User: The target is a pectinesterase inhibitor domain-containing protein from Orobanchaceae.

Target sequence: MKHFTPRFLLPIAILFLFTPHSLSYYEDTQSLIFKICTHTYNFGLCSNIFNRYLRSPTTDIIGLAEIAIIQTLKNASNTRTHILEAIRTEKRKKVRNGYRICESLYRSFVDEYKDADLDFKRGDYTSMLIHVGKCFGFVNGSSSVLRSLGRPAAQLLAQNAKNRVLVQMSLFCGYYITN

Starting binder: MKKEKKKKEKAEKFKIKLLKLELKQFKQFKKVLKTIPDDDDDDDDFKELKKKILKQIEKFDKQDQKLIKKLEKKLKK

Co-folded model of the target and the binder:
């Protein structure tokens, strides 16, 4: 059940003219995206991800948080799969050991984000932020490992950089929900 | 004008909190790395990998500390 008050019905539109908060709310989606993305390491990537997955031009901060949480869990899970494949095929012991450290961090990252998603769905945004905050450490620890491995890890490092931005998007969505 | 300045200052204070949290998390990650045994195959390779990872963490620590100082100076104005 999406809507009880279709936007093009004139009697409902007249009520909204007497309550300007609803109209002002519609006009703020791109302003919210700007406020969140200015705090990330990559404004363009942040903005692109939000706008790609918008379901409505009037998406509120809860809708933006949903995008950030879902996209982070999806991309972290995908990166973990790629790390497991890298472990299986990498012949250089030193590089393979680095990937094993990353896999351990990504297992924790995915597990914590599953908990954050459950917290988000039940409206417990404070608990959600605790779990997402832990993932800042997992994604940044992975960056330290992957950078130390050099060229073989370049593709995984790029995926991890994207996941780092996604964690920031989640954190600042949670900030604006709770402040 | 004053309302917008206060909102910007609050968001910047939260950013500082996140950077400080990252420094704590790096401290914990360093502890975890030191508890992983070197034994097994023996490994000069694994000891060297840990050393490289710790060096990368030190670079991130310095970047975070510099950014914290920059943001704190901005908030004094």

Model: All structures and effects described here come from computational prediction, and real binding may differ.

User: With the starting binder as the template, what does I53H do?

Model: Predicted binding is greatly reduced. Ile53, in the binder's second helix, rests against the target's Ser144 and Val145. With histidine there, the complex cannot be modelled reliably, so its contacts are unknown. A polar ring probably fits poorly where a branched hydrocarbon meets valine.

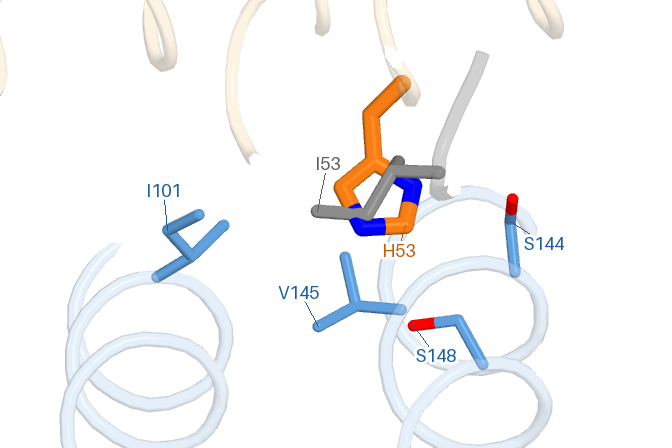
I53H beside target Ile101, Ser144, Val145 and Ser148, with the old side chain gray, the new one orange and target residues blue. The close-ups each come from a single predicted structure, whose polar contacts are dashed; a bond that most other predictions lack is treated as absent in the text.

User: What about I57L, a turn further along that helix?

Model: This substitution is expected to reduce affinity. The binder's Ile57 only grazes target Ser144, whereas leucine makes fuller contact with it. Binder Phe46 also reaches target Ile101, and binder Ile53 gains a backbone hydrogen bond with Ser144. These added contacts do not explain the decline.

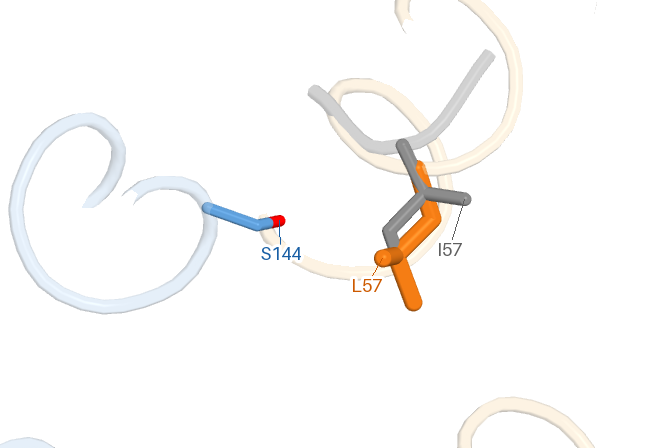
I57L next to target Ser144.

User: What happens with Q56E?

Model: Predicted binding is greatly improved, and this mutant becomes the template. Gln56, in the binder's second helix, lies against the target's Ser144, Arg147 and Ser148. Glutamate, nearly identical in shape, keeps those contacts and adds a salt bridge to Arg147. That charge pairing is the likely source of the gain, even though binder Lys59 now sits near the same positive arginine.

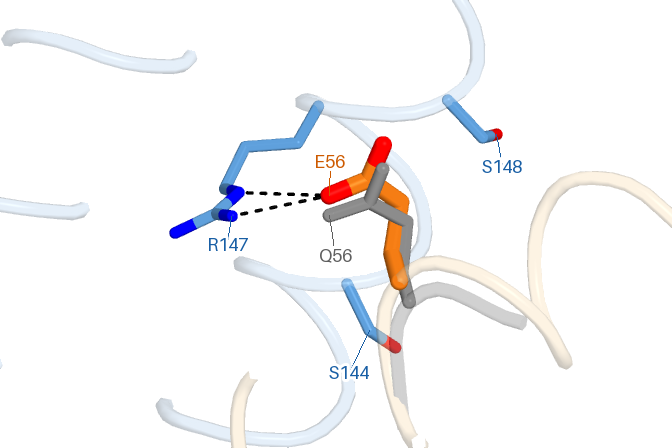
Q56E with target Ser144, Arg147 and Ser148.

User: And E56L at that same position?

Model: A large drop in affinity is expected. Leucine cannot form the salt bridge between binder Glu56 and target Arg147, and the mutant has no dependable modelled placement. Taken together, glutamine, glutamate and leucine suggest that this patch of serines and arginine prefers a polar partner, ideally a negative one.

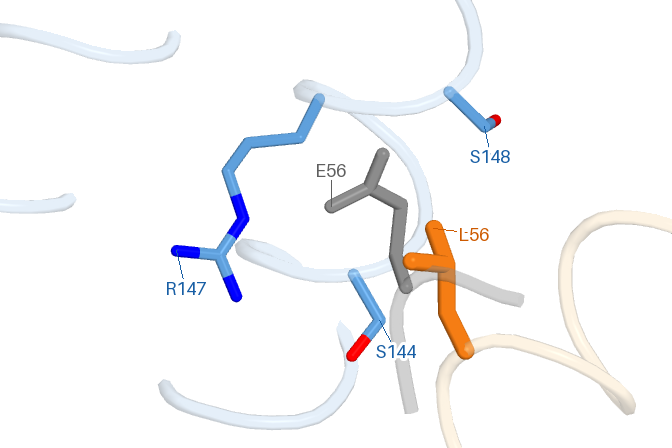
E56L with target Ser144, Arg147 and Ser148.

User: How does Q25S+F46N+F60Q fare?

Model: Predicted binding is sharply reduced. In the binder's first helix, Gln25 hydrogen-bonds to the backbone of target Gly133 and Gly137; the shorter serine still touches Gly137 but loses those bonds. In the second helix, Asn46 keeps the phenylalanine's contact with target Asn97 and adds a hydrogen bond, while Gln60 gives up the contacts Phe60 has with target Ser143, Ser144 and Arg147. The losses at 25 and 60 are both plausible causes, but cannot be separated.

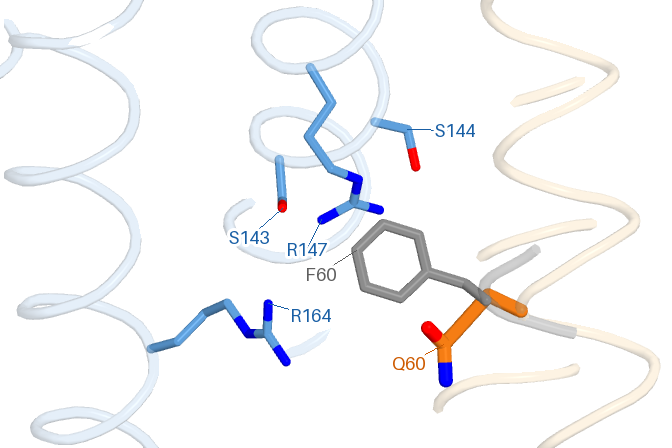
F60Q near target Ser143, Ser144, Arg147 and Arg164.

User: What is the effect of A11V+E22Q+I57A?

Model: The combination is expected to reduce affinity greatly. In the binder's first helix, Val11 keeps alanine's contacts with target Tyr175 and reaches His39 and Tyr176 too. Binder Gln22 retains glutamate's hydrogen bond to target Asn140 but loses the one to Tyr41. Binder Ala57, like isoleucine, only brushes target Ser144. Elsewhere, binder Phe29 loses contact with target Ile101 and Val145. That lost hydrophobic contact may matter, though this mutant alone cannot show which substitution causes it.

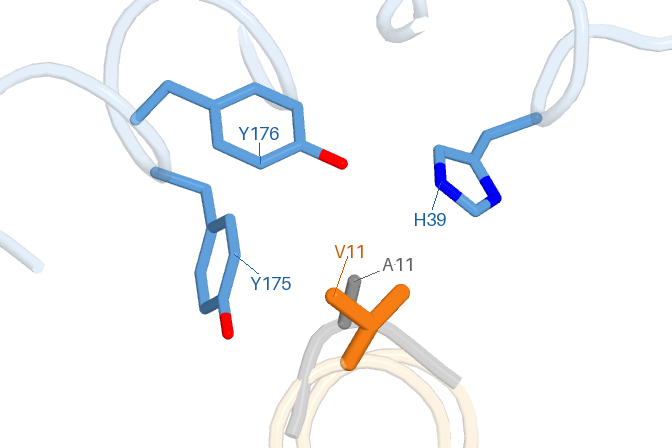
A11V among target His39, Tyr175 and Tyr176.

User: What does K10W+F14W+I53Y give?

Model: Predicted binding falls steeply, and no trustworthy arrangement of the complex emerges. In the template's first helix, Lys10 has a backbone hydrogen bond with target Tyr175, and Phe14 lies against target Phe172 and Tyr175. All the replacements are bulky aromatics. Tyrosine at binder position 53 may crowd target Ser144 and Val145, consistent with the histidine result, but the tryptophans could also contribute.

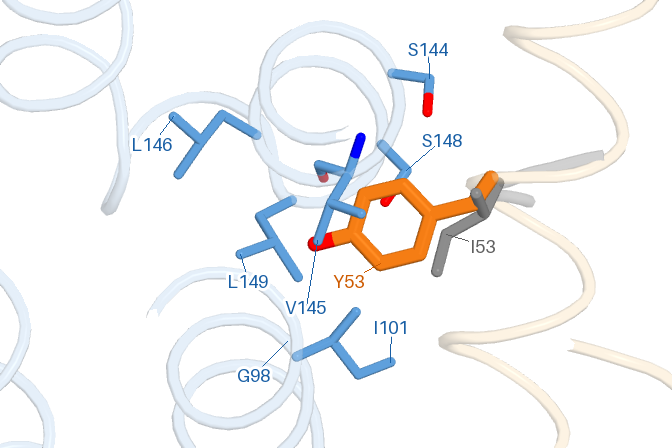
I53Y laid onto the template's pose, with nearby target residues including Ile101, Ser144, Val145 and Leu149.

User: How about V32Y+I36W+K52D?

Model: These substitutions are expected to enhance affinity, and the mutant is the new template. The binder's Val32, in the first helix, and Ile36, in the following loop, have no consistent contact with the target. Tyr32 now hydrogen-bonds to target Ser104, and Trp36 lies against target Arg100 and Ile101. In the binder's second helix, Asp52 replaces a lysine that skims target Ser148, and forms a salt bridge with target Lys94.

Binder Leu33 also gains contact with target Ile101, and binder Glu22 trades its hydrogen bond to target Asn140 for a salt bridge with Arg164. Longer reach and complementary charge probably help, but the credit belongs to the set.

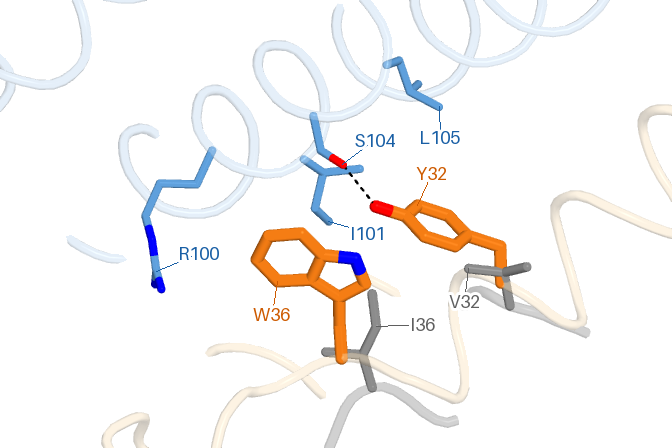
I36W and V32Y with target Arg100, Ile101, Ser104 and Leu105.

User: What does D64F do to this template?

Model: It reduces predicted binding. Asp64, in the binder's second helix, has no lasting target contact, and phenylalanine only grazes the target's Tyr41, Asn140 and Arg164. Binder Leu33 also loses contact with target Ile101. The ring may gain too little on this polar surface to justify removing a negative charge near Arg164.

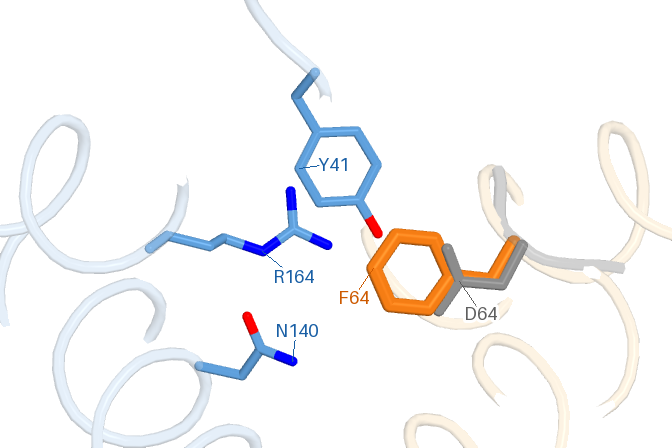
D64F near target Tyr41, Asn140 and Arg164.

User: And F46R+I57Y+F60E?

Model: Affinity is expected to decline. Binder Arg46 keeps only a faint version of phenylalanine's contact with target Asn97. Binder Tyr57 reaches further than isoleucine, to target Gly141 as well as Ser144, and binder Glu60 exchanges the ring's broad contact for salt bridges with target Arg147 and Arg164. However, binder Phe26 separates from target Asn140, and binder Phe29 from target Ile101 and Val145. The new charge pairs apparently do not compensate for the lost aromatic contacts.

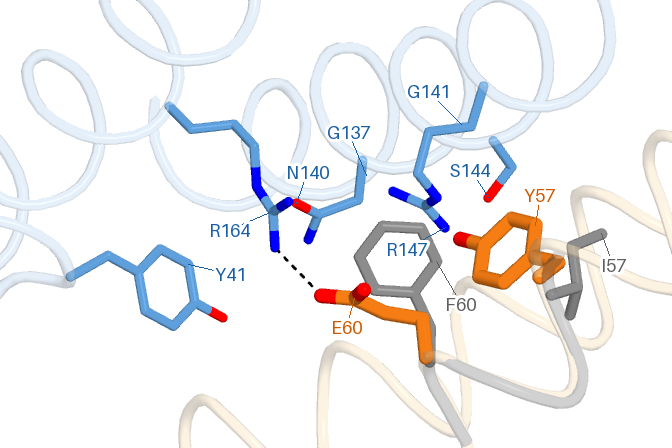
F60E and I57Y with target residues including Gly141, Ser144, Arg147 and Arg164.

User: What comes of E12S+E48N+D52E?

Model: Predicted binding is reduced. In the binder's first helix, Ser12 loses glutamate's slight contact with target His39. In the second, Asn48 brushes target Lys94 as glutamate does, and Glu52 preserves aspartate's salt bridge to that lysine. Binder Leu49 loses contact with target Gly98. Less negative charge near Lys94 could contribute, but these small shifts give no clear explanation.

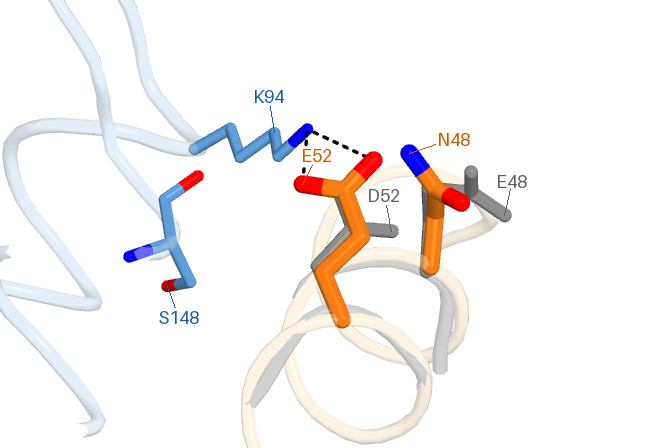
D52E and E48N near target Lys94 and Ser148.

User: Does K73E change anything?

Model: Predicted binding is essentially unchanged, so the template stays. Position 73 is near the end of the binder's second helix, where neither lysine nor glutamate engages the target. The charge reversal is probably too distant to matter.

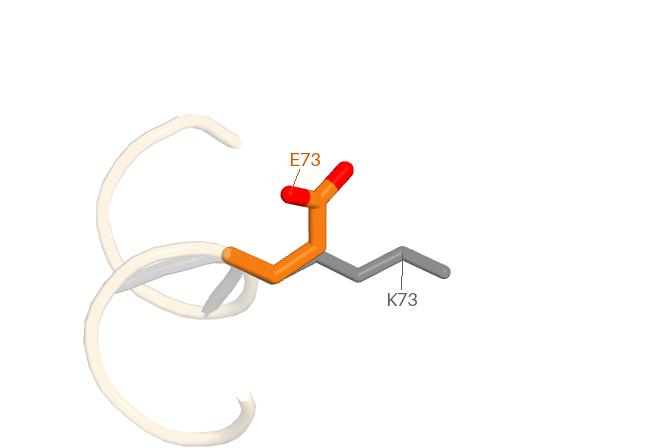
K73E, with no target residue close enough to be drawn.

User: What about A11L?

Model: No real change in affinity is expected, and the substitution is not kept. Binder Leu11 retains alanine's backbone hydrogen bond with target Tyr175 and adds side-chain contact with His39, Phe172 and Tyr175. Neighboring binder Lys10 switches its hydrogen bonding from Tyr175 to target Asn179. This edge of the interface seems to accommodate a larger hydrophobic group without rewarding it.

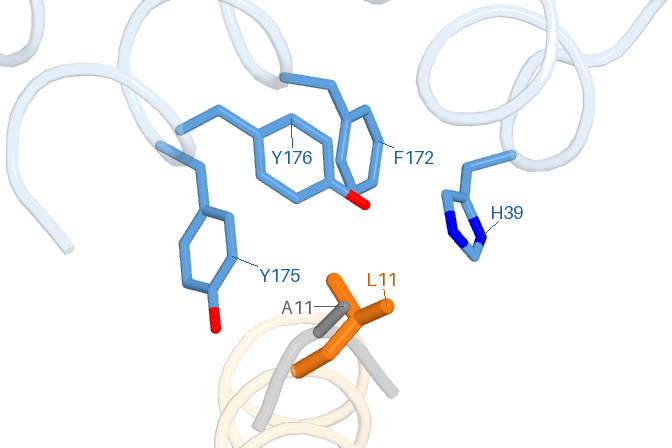
A11L among target His39, Phe172, Tyr175 and Tyr176.

User: How does D38G turn out?

Model: Predicted binding stays about the same, leaving the template as it is. Residue 38 lies in the loop between the binder's helices and has no persistent target contact as either aspartate or glycine. Its charge appears dispensable.

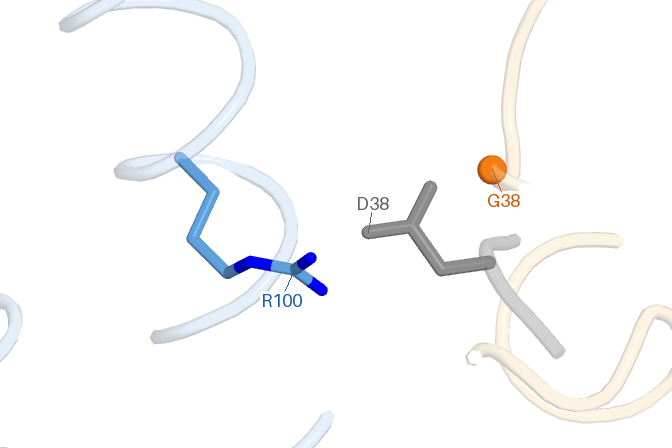
D38G in the vicinity of target Arg100.

User: What does I57A do on its own?

Model: It is expected to reduce affinity greatly. Both side chains only brush target Ser144, yet binder Phe29 loses target Ile101 and Val145, and binder Leu33 loses Ile101. New contacts further along the first helix, with target Gly133, Lys134 and Phe136, do not make up for this.

Phe29 loses the same contacts in the earlier mutants carrying Ala57 or Tyr57, so I57A may account for much of the decline in A11V+E22Q+I57A. Since leucine also does worse, isoleucine's particular shape may help position the binder's helices against the target.

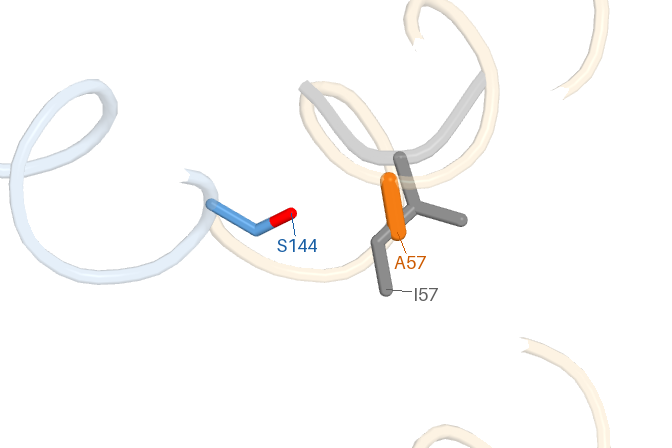
I57A next to target Ser144.

User: And L67E?

Model: It leaves predicted binding much as before and is not carried forward. Neither leucine nor glutamate at this position in the binder's second helix holds a contact with the target. A salt bridge appears elsewhere, between binder Asp45 and target Lys93, without evident benefit.

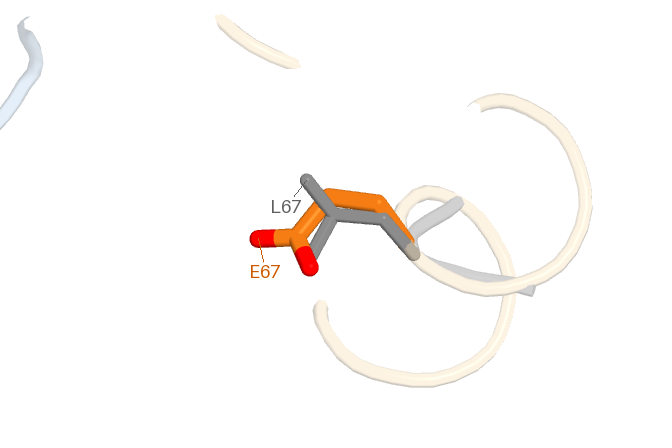
L67E, with no target residue near enough to show.

User: What is the result of L33V?

Model: Lower affinity is expected. Leu33, in the binder's first helix, touches target Ile101, which the shorter valine fails to reach. Its binder neighbors loosen too: Phe29 loses Ile101, Tyr32 loses its hydrogen bond to target Ser104, and Trp36 loses target Arg100. Leucine's length seems to support this whole cluster.

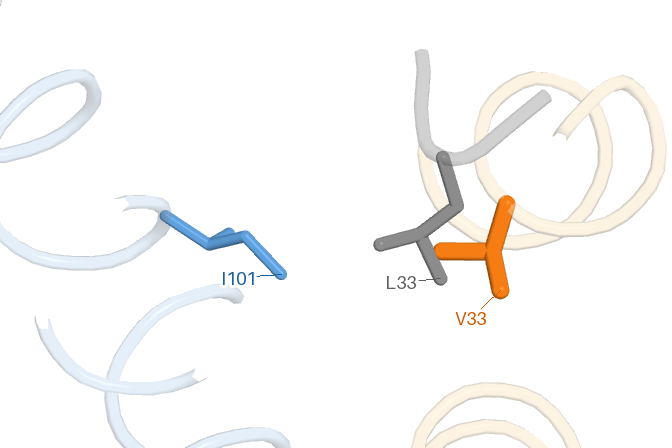
L33V beside target Ile101.

User: What about K15M?

Model: Predicted binding is effectively unchanged, and the template is retained. Lys15, in the binder's first helix, lies against target Phe172, and methionine does likewise. The contact probably relies on the long nonpolar stretch they share, with the charge mattering little.

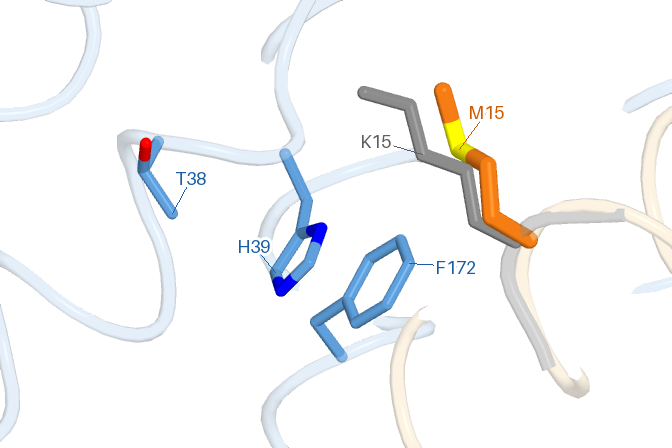
K15M with target Thr38, His39 and Phe172.

User: Which design is best overall?

Model: It is the template carrying V32Y+I36W+K52D+Q56E. Its predicted binding is greatly improved over the starting binder, and its interface is modelled with confidence.

Final binder: MKKEKKKKEKAEKFKIKLLKLELKQFKQFKKYLKTWPDDDDDDDDFKELKKDILKEIEKFDKQDQKLIKKLEKKLKK

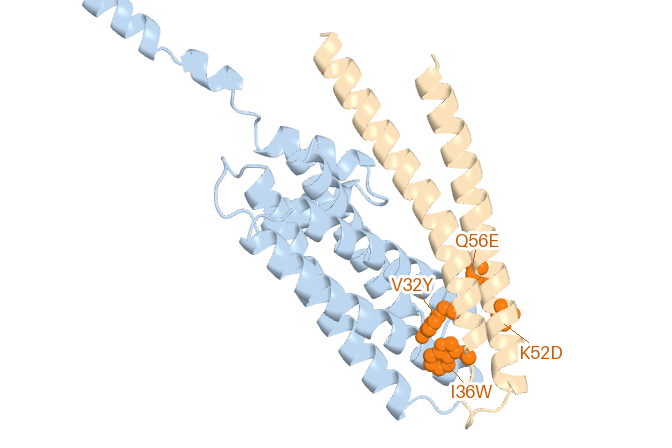
The whole final complex, with the target pale blue, the binder pale orange and side chains that differ from the start as orange spheres.

User: What does this target want from a binder?

Model: The predictions favor a hydrophobic center with matched charges around it. Binder Phe29, Leu33 and Ile53 cover the target's Ile101 and Val145 patch, apparently supported by Ile57. The clearest single gain is a negative side chain at binder position 56, facing target Arg147. Binder Tyr32, Trp36 and Asp52 are favored as a group, supplying a hydrogen bond to target Ser104, a broad ring against Arg100 and Ile101, and a countercharge for Lys94.

The best model also places binder Phe14 and Leu18 against target Phe172, Phe46 against Asn97 and Phe60 against Ser143, Ser144 and Arg147. Binder Gln25 reaches the target's glycine backbone and Glu22 pairs with its Arg164, though none of these positions is changed alone.

The predictions disfavor polar rings at binder position 53, leucine at 56, replacing Ile57, shortening Leu33 and phenylalanine at 64. Positions 11, 15, 38, 67 and 73 tolerate the substitutions tried. Extra contacts alone do not ensure better predicted binding, especially when the hydrophobic center loosens.